# Fitting a minibinder to the sheet of a PNKP-type phosphatase domain

The surface covered by this binder was a stretch of β-sheet, lined with aromatic and aliphatic side chains and bordered by loops rich in charged residues. It belonged to a polynucleotide kinase (PNKP) phosphatase domain-containing protein.

Target sequence: MPRIFLVDIDGTVCENVRNEEGIEAMRKAKPFPESIEAVNRLYDEGHFICFFTARTDEHRDVTDEWLTKHHVKYHQLILNKPRKIGKYTEYHFIDDTPARATTYKGKFTKFVKKFKEIEDFD

Starting minibinder, 94 residues: GIGRIILRVRAAGELEELRHTFTPKERRRTYEFAERVARRRLGRPVSEEELERAAEEVVRRTVERIGREIAEEDWPDPRTKVEIEVEIKPEDEN

A model of the two together, with the target as the first chain:
């Protein structure tokens, strides 16, 4: 059954680049080949790949160019993942419409270093 | 159709908003995925209305997973109440 995967960019498919380091650092970010291969395999197996990243709108073009340059397959690139909002906040869903989505949870830094775990999730 | 999402996260008196307008490429890829999934589920060709519903379902599921991802972030206090409002809006393409 097809699943929806939310995948981070920084520290997941490439080395971690903070937003403050800027567009040129993102352009030169070193890829994690094993992570990219894993994402592309999920895509080829028929899953939906949505990149979800704290990079902002000004980083859209460099991020899209980078993903294209490194042959990363995906359906959506959603930017502006919210930063933390205050402290001591309790979670509550407002829209709980039934839908099934599967996510990969975990930082790809560990993902890349523990390649076997990536192949076994799901 | 699927045009954009608006996700509003309110917690501890703060508001953060995520807005995303799908590009033509993202829309095409989303519809292609939705058509394939819907055709397999139905066992027959997919009507235009069924395709629109399937694409909207993909987006809805994605936004719901985004909401859970935000809620599951390492907030300083796991008891933090997070109110999430979601709008999925078609982009008028007529």
């Amino acid at each position: 059954m097809p699943r929806i995967f939310l995948v981070d960019i920084d520290g997941t498919v490439c080395e971690n680049v903070r937003n403050e380091e800027g567009i040129e650092a993102m352009r030169k970010a070193k890829p994690f080949p094993e992570s990219i291969e894993a994402v592309n395999r999920l895509y080829d197996e028929g899953h939906f790949i949505c990149f979800f990243t704290a990079r902002t709108d000004e980083h859209r073009d460099v991020t899209d160019e980078w993903l294209t340059k490194h042959h990363v397959k995906y359906h959506q690139l959603i930017l502006n993942k919210p930063r933390k909002i205050g402290k001591y906040t309790e979670y509550h869903f407002i829209d709980d419409t039934p839908a099934r989505a599967t996510t990969y949870k975990g930082k790809f830094t560990k993902f890349v270093k523990k390649f076997k775990e990536i192949e076994d999730f799901d | 159709g699927i045009g954009r999402i608006i996700l509003r996260v309110r917690a501890a008196g703060e508001l953060e908003e995520l807005r995303h307008t799908f590009t033509p490429k993202e829309r095409r890829r989303t519809y292609e995925f939705a058509e394939r999934v819907a055709r397999r589920r139905l066992g027959r060709p997919v009507s235009e209305e069924e395709l629109e519903r399937a694409a909207e379902e993909v987006v809805r599921r994605t936004v719901e997973r985004i909401g859970r991802e935000i809620a599951e972030e390492d907030w300083p206090d796991p008891r933090t109440k997070v109110e999430i409002e979601v709008e999925i809006k078609p982009e008028d393409e007529n």

The binder's second strand lay against target F52, I78 and P82, its first helix covered target P2, F48 and Q76, and its second helix crossed target L6, C50 and F52.

Every structure here was computed, and every verdict on binding came from a prediction about the interface, with nothing measured. A script chose the changes, always to the binder, and each mutant was compared with the incumbent, the best design up to that point.

## F22W and V86N

With F22W and V86N, predicted affinity was lower, and the starting design stayed. Tryptophan leaned on target Q76 as the loop's phenylalanine had, while position 86, in the third strand, had no lasting contact either way. The pose moved, however, and binder L18 left target F52 and N80 as binder H20 lost its hydrogen bond to target R60. The larger ring may have unseated the neighboring strand.

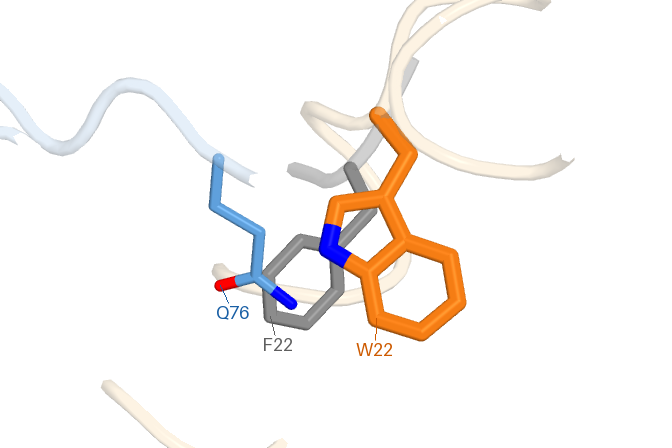
F22W beside target Q76, with the old binder overlaid on the new pose; old side chains are gray, new ones orange and target residues blue. These views use one predicted model apiece and draw its polar contacts as dashes; the text follows the consensus of the predictions, so the two can differ.

## F33V and E72D

F33V with E72D came out far behind in the prediction and was dropped. Binder F33 had reached from the first helix to target P2, H47 and F48, whereas E72, in the second helix, had no regular partner. The mutant could not be placed with confidence, so its contacts were unknown. Trading a broad ring for a short, branched valine was the likelier cause.

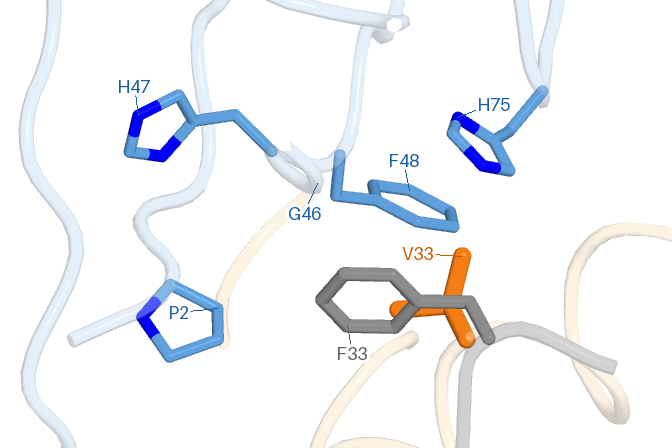
F33V among target P2, H47, F48 and H75, with the mutant overlaid on the earlier pose.

## G67I and E73Q

Predicted affinity was higher with G67I and E73Q, both in the second helix, and this mutant became the incumbent. E73 had only grazed target K81, but glutamine hydrogen-bonded to the backbone of target P82, plausibly because its amide can donate to a carbonyl. The pose shifted, bringing binder V9 against that proline too. Position 67 made no steady contact with either side chain, though an indirect effect remained possible.

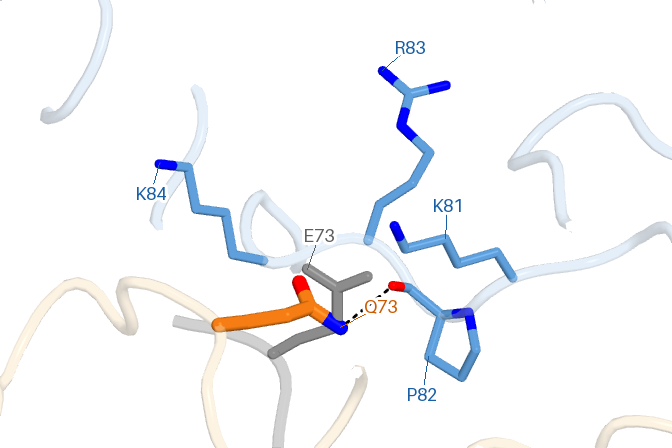
E73Q beside the target loop from K81 to K84.

## R61Y and R65T

R61Y and R65T left predicted affinity about level, so the incumbent held. In the second helix, R61 had hydrogen-bonded to the backbone of target D120 and rested on target F121. In a shifted pose, tyrosine lay against target I4 and I118 instead, perhaps an even trade. Threonine still reached target L6, suggesting that this contact did not need a long arginine.

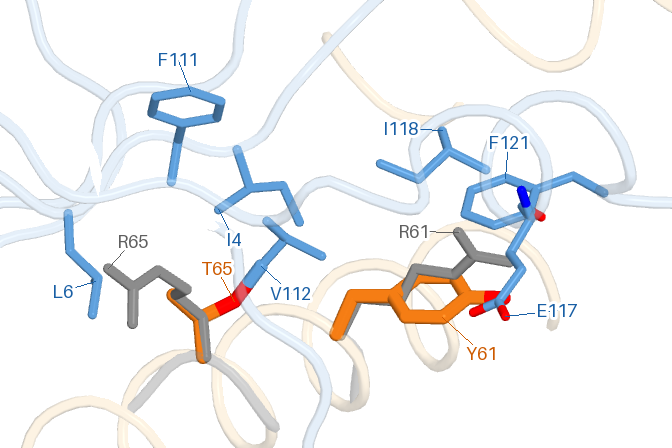
R61Y and R65T near target I4, L6, I118 and F121, with the old binder overlaid on the new pose.

## T23D and V59T

Together, T23D and V59T were predicted to destabilize the complex and were discarded. The loop aspartate barely reached target R60, like the threonine before it, so the opposite charges formed no salt bridge. Position 59, in the second helix, lost a faint touch on target Q76. Elsewhere, binder V9 left target P82, and binder R29 and R61 lost hydrogen bonds to the target backbone. The local contacts did not explain why.

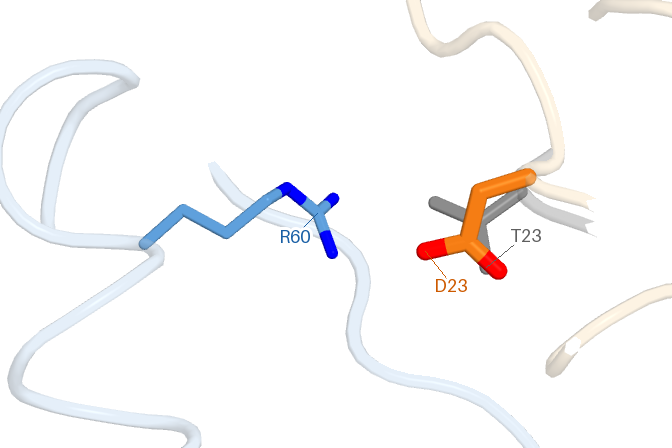
T23D near target R60, with the old binder overlaid on the new pose.

## L18Q and R41K

The mutant carrying L18Q and R41K fell behind in the prediction and was set aside. From the second strand, leucine had touched target F52, I78 and N80; glutamine kept only the polar N80. An amide probably suited the greasy part of this patch poorly. Position 41, in the first helix, also lost a marginal contact with target D122, and the pose moved.

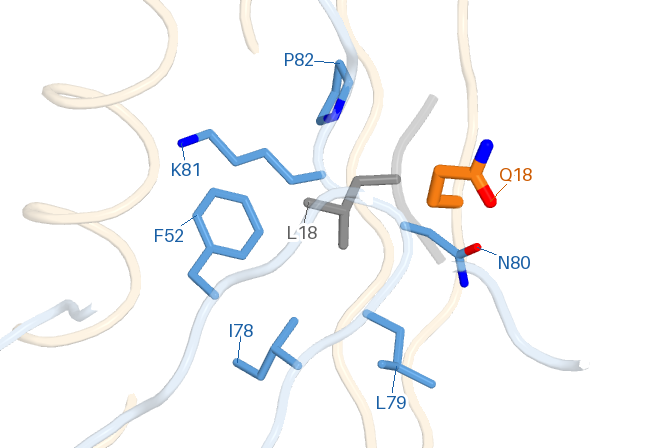
L18Q beside target F52, I78 and N80.

## R65A and I66M

R65A with I66M was predicted to stabilize the complex, making a new incumbent. Even alanine stayed in touch with target L6. Methionine kept isoleucine's contacts with target L6 and F52 and added I78, so its longer, flexible chain may have filled this hydrophobic surface better. Removing a bulky charge next door could also have helped. The gain came although binder R61 lost its hydrogen bond to target D120.

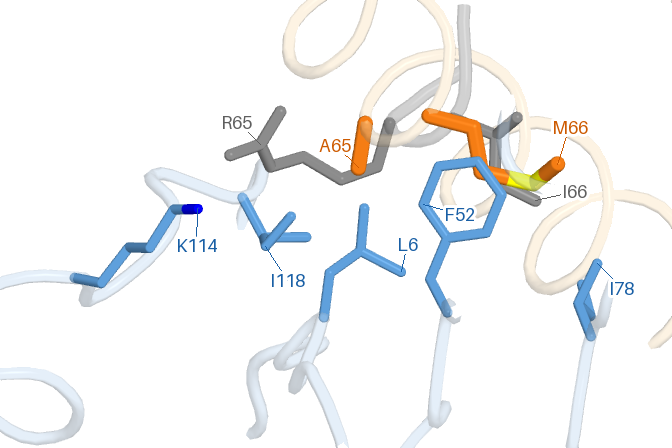
R65A and I66M against target L6, F52 and I78.

## I67G and D74M

I67G and D74M came out ahead in the prediction, and both were carried forward. Restoring glycine left position 67 still without a steady contact. At the end of the second helix, aspartate had only brushed target K84, while methionine lay along target R83 and K84 and made a backbone hydrogen bond to K84. The long stems of arginine and lysine are nonpolar, which may explain why methionine suited a basic loop.

The pose shifted as well. Binder T62 gained target I4, while Q73 lost its hydrogen bond to target P82.

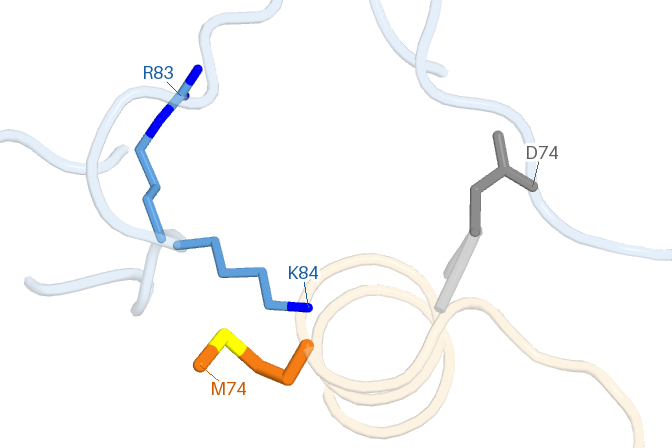
D74M beside target R83 and K84, with the old binder overlaid on the new pose.

## T30I and R39L

Predicted affinity fell with T30I and R39L, both in the first helix, and neither was kept. Threonine had touched target F48 while hydrogen-bonding to target Q76. Isoleucine touched both but had no hydroxyl for the bond. Since position 39 stayed clear of the target, that missing polar partner was the simplest explanation.

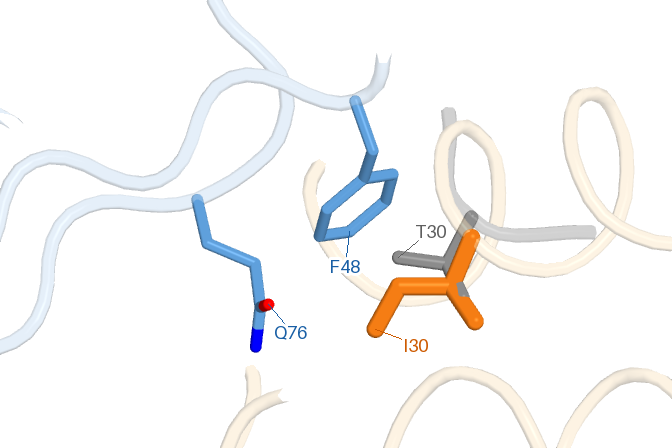
T30I next to target F48 and Q76.

## E16G and I70V

E16G and I70V made little difference to predicted affinity, and the incumbent remained. Glycine in the second strand nearly lost touch with target P82, but valine in the second helix preserved isoleucine's contacts with target F52 and P82. Binder L18 also reached that proline, and binder E14 formed a salt bridge with target K84, possibly making up the loss.

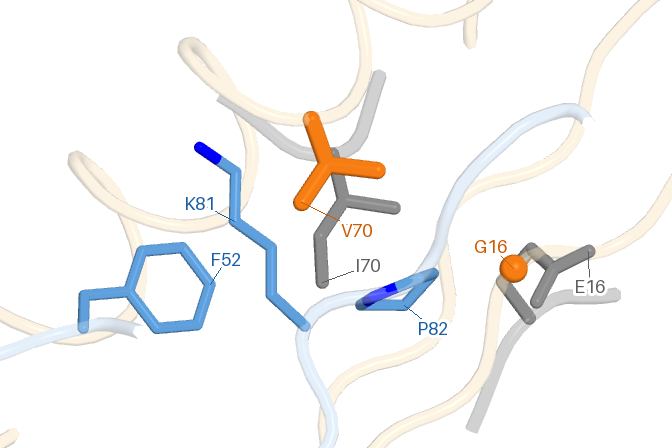
I70V and E16G around target F52, K81 and P82.

## M66Q and I70Y

M66Q with I70Y was predicted to destabilize the complex severely and was rejected. Glutamine met the same target residues as methionine, L6, F52 and I78, but probably paid for bringing a polar amide among them. Tyrosine kept target P82 and lost F52. Binder E69 also left that ring, and M74 lost its backbone bond to target K84, as though the bulkier residue had disturbed the helix's fit.

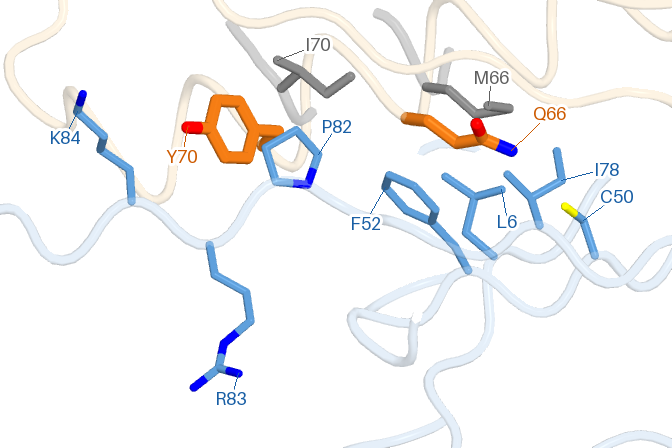
M66Q and I70Y near target L6, F52, I78 and P82.

## R29D and F33L

Predicted affinity was much lower with R29D and F33L, so the incumbent stood. In the first helix, aspartate stayed beside target H75 but lost arginine's hydrogen bond to the backbone of target Y74. Leucine held target F48 while giving up P2 and H47. Both changes shortened this helix's reach, and either could have contributed.

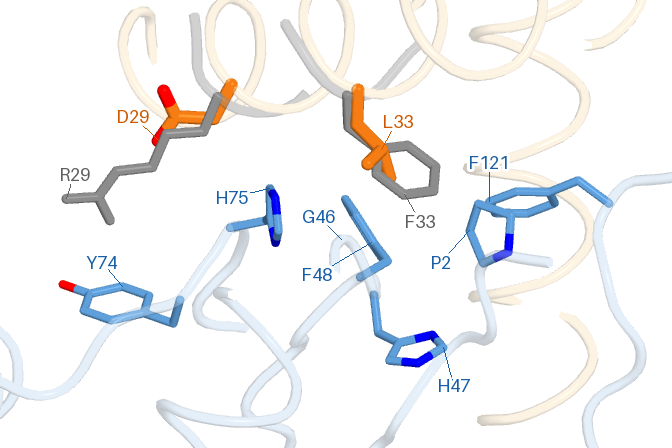
F33L and R29D near target P2, H47, F48, Y74 and H75.

## I70Y and E72R

Paired with E72R, I70Y came out behind in the prediction, and the mutant was discarded. Arginine hydrogen-bonded to target T103, where glutamate had merely skimmed target R100. Yet tyrosine again lost target F52, binder E69 lost both F52 and its salt bridge to target K81, and binder A65 left target L6. The repeated disruption suggested that tyrosine was too large here. The milder setback also hinted that M66Q had carried a cost of its own.

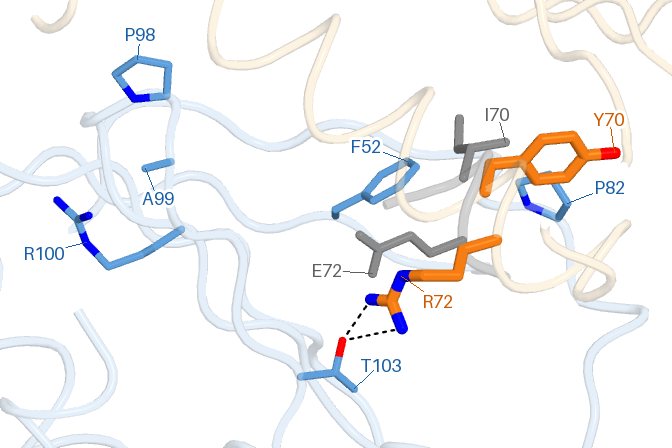
E72R and I70Y near target F52, P82, R100 and T103.

## E26R and E57V

E26R and E57V lowered predicted affinity and were not retained. From the first helix, E26 had formed a salt bridge with target R60, touched Q76 and hydrogen-bonded to the backbone of L77. Arginine turned to the backbone of target Y74 and H75 in a shifted pose, and binder R29 lost its own bond to Y74. The charge reversal may thus have cost a salt bridge while displacing an existing interaction. Position 57, in the second helix, also lost target F121.

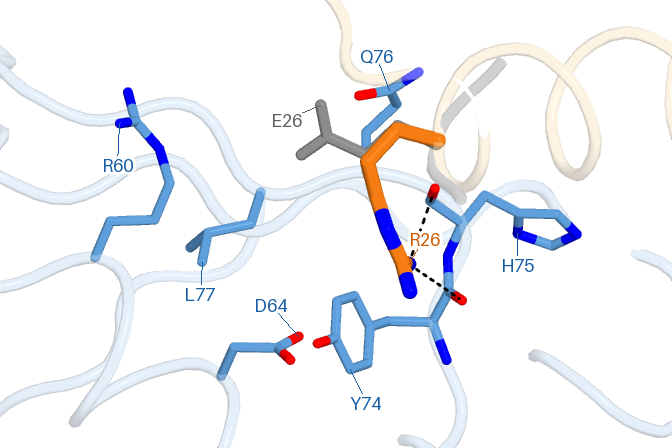
E26R among target R60, Y74, H75, Q76 and L77.

## E26T and F33V

The prediction put E26T with F33V far behind the incumbent, which stayed. No reliable pose emerged. The changes removed both the glutamate that had paired with target R60 and the ring that had covered target P2, H47 and F48. Both mutants containing F33V had now lost a dependable pose, pointing to the valine, although it was never tested alone.

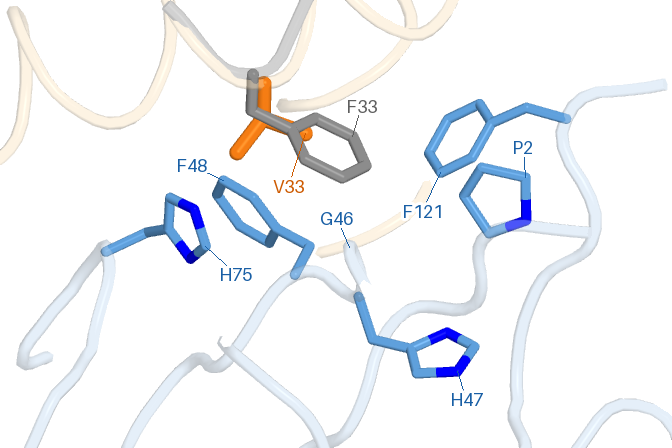
F33V near target P2, H47 and F48, with the mutant overlaid on the earlier pose.

## R61E and M74K

R61E and M74K were predicted to destabilize the complex and went no further. Glutamate left target F121 and only skirted I4 and A101, while lysine lost methionine's hold on target R83 and K84. The pose moved too. Each change introduced a charge like that of nearby target residues, the acidic tail around D120 in one case and the basic loop in the other, so repulsion was a plausible cause.

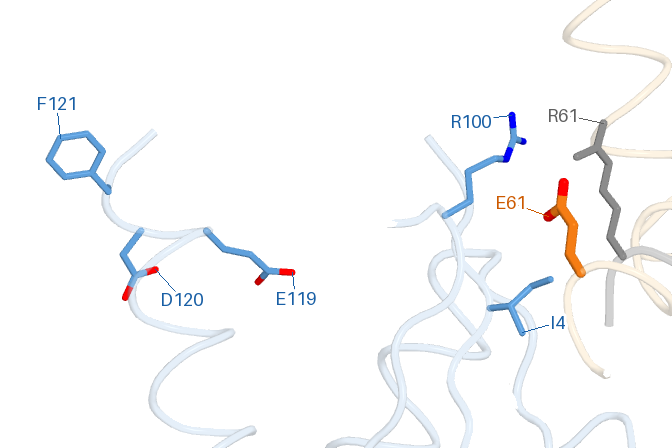
R61E near target I4, E119, D120 and F121.

## F33E and E57A

With F33E and E57A, predicted affinity dropped and the incumbent was unchanged. Glutamate lost target P2 and H47, but kept F48 and gained a hydrogen bond to H75. That bond may have softened the loss of the ring, though the accompanying changes differed among the F33 mutants. Alanine, like valine earlier, failed to reach target F121.

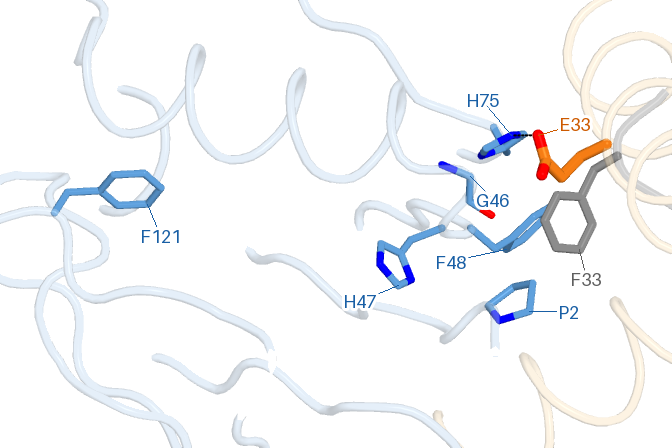
F33E among target P2, H47, F48 and H75.

## T62V and R68E

T62V and R68E roughly tied with the incumbent in the prediction and were not adopted. Both sat in the second helix. Valine kept target I4 and C50 and added F48, and glutamate, replacing an arginine with no steady contact, formed a salt bridge with target K116. Binder R36 also bonded to the backbone of target G46. The contacts did not explain why these additions brought no gain.

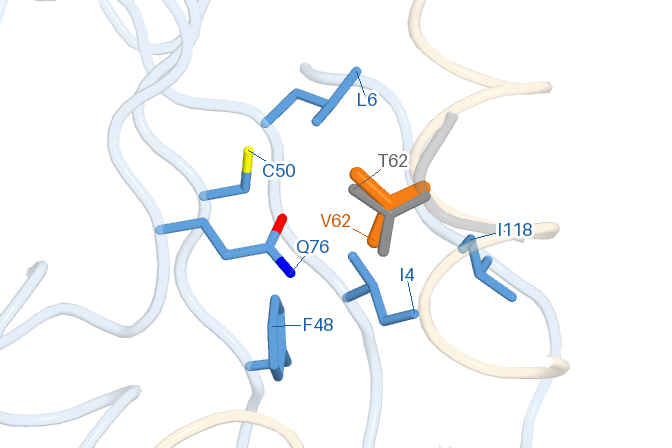
T62V near target I4, F48 and C50.

## R36Q and I70T

Predicted affinity was essentially unchanged by R36Q and I70T, leaving the incumbent in place. Position 36, in the first helix, gave up only a slight touch on target G46. Threonine kept target P82 but lost F52. Losing that contact was therefore probably not enough to explain the tyrosine results, and size seemed to matter more.

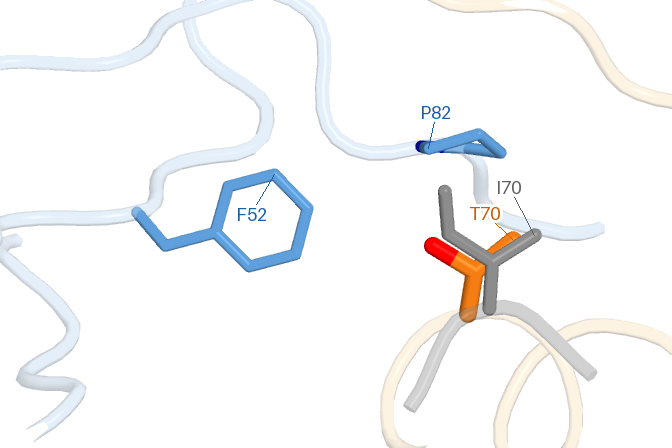
I70T beside target F52 and P82.

## What this target wants from a binder

The best design was the incumbent established by I67G and D74M. It differed from the start by R65A, I66M, E73Q and D74M, came out far ahead of it in the prediction, and had a confidently modelled interface.

Best design: GIGRIILRVRAAGELEELRHTFTPKERRRTYEFAERVARRRLGRPVSEEELERAAEEVVRRTVEAMGREIAEQMWPDPRTKVEIEVEIKPEDEN

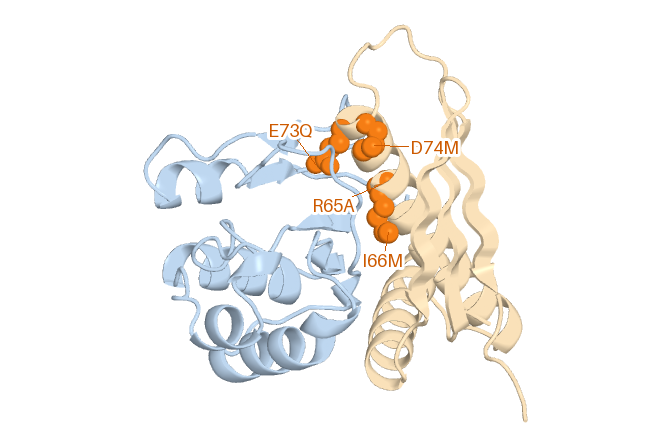
The whole final complex, with the target pale blue, the binder pale orange and side chains that differ from the start as orange spheres.

Because changes came in pairs, the preferences of single positions remained inferences. Over target L6, F52 and I78, the predictions favored nonpolar side chains: binder L18 and M66, with a small A65 alongside. Position 70 tolerated isoleucine, valine or threonine against target P82, and methionine at 74 suited the stems of target R83 and K84.

On the first helix, they favored the ring of F33 over target P2, H47 and F48, along with well-placed polar groups. These were binder E26 for target R60, R29 for the backbone of target Y74, and T30 for target Q76.

The predictions argued against replacing F33, above all with valine or leucine, and against glutamine at 18 or 66, tyrosine at 70, and charges matching nearby target residues. Extra contacts alone did not ensure higher predicted affinity.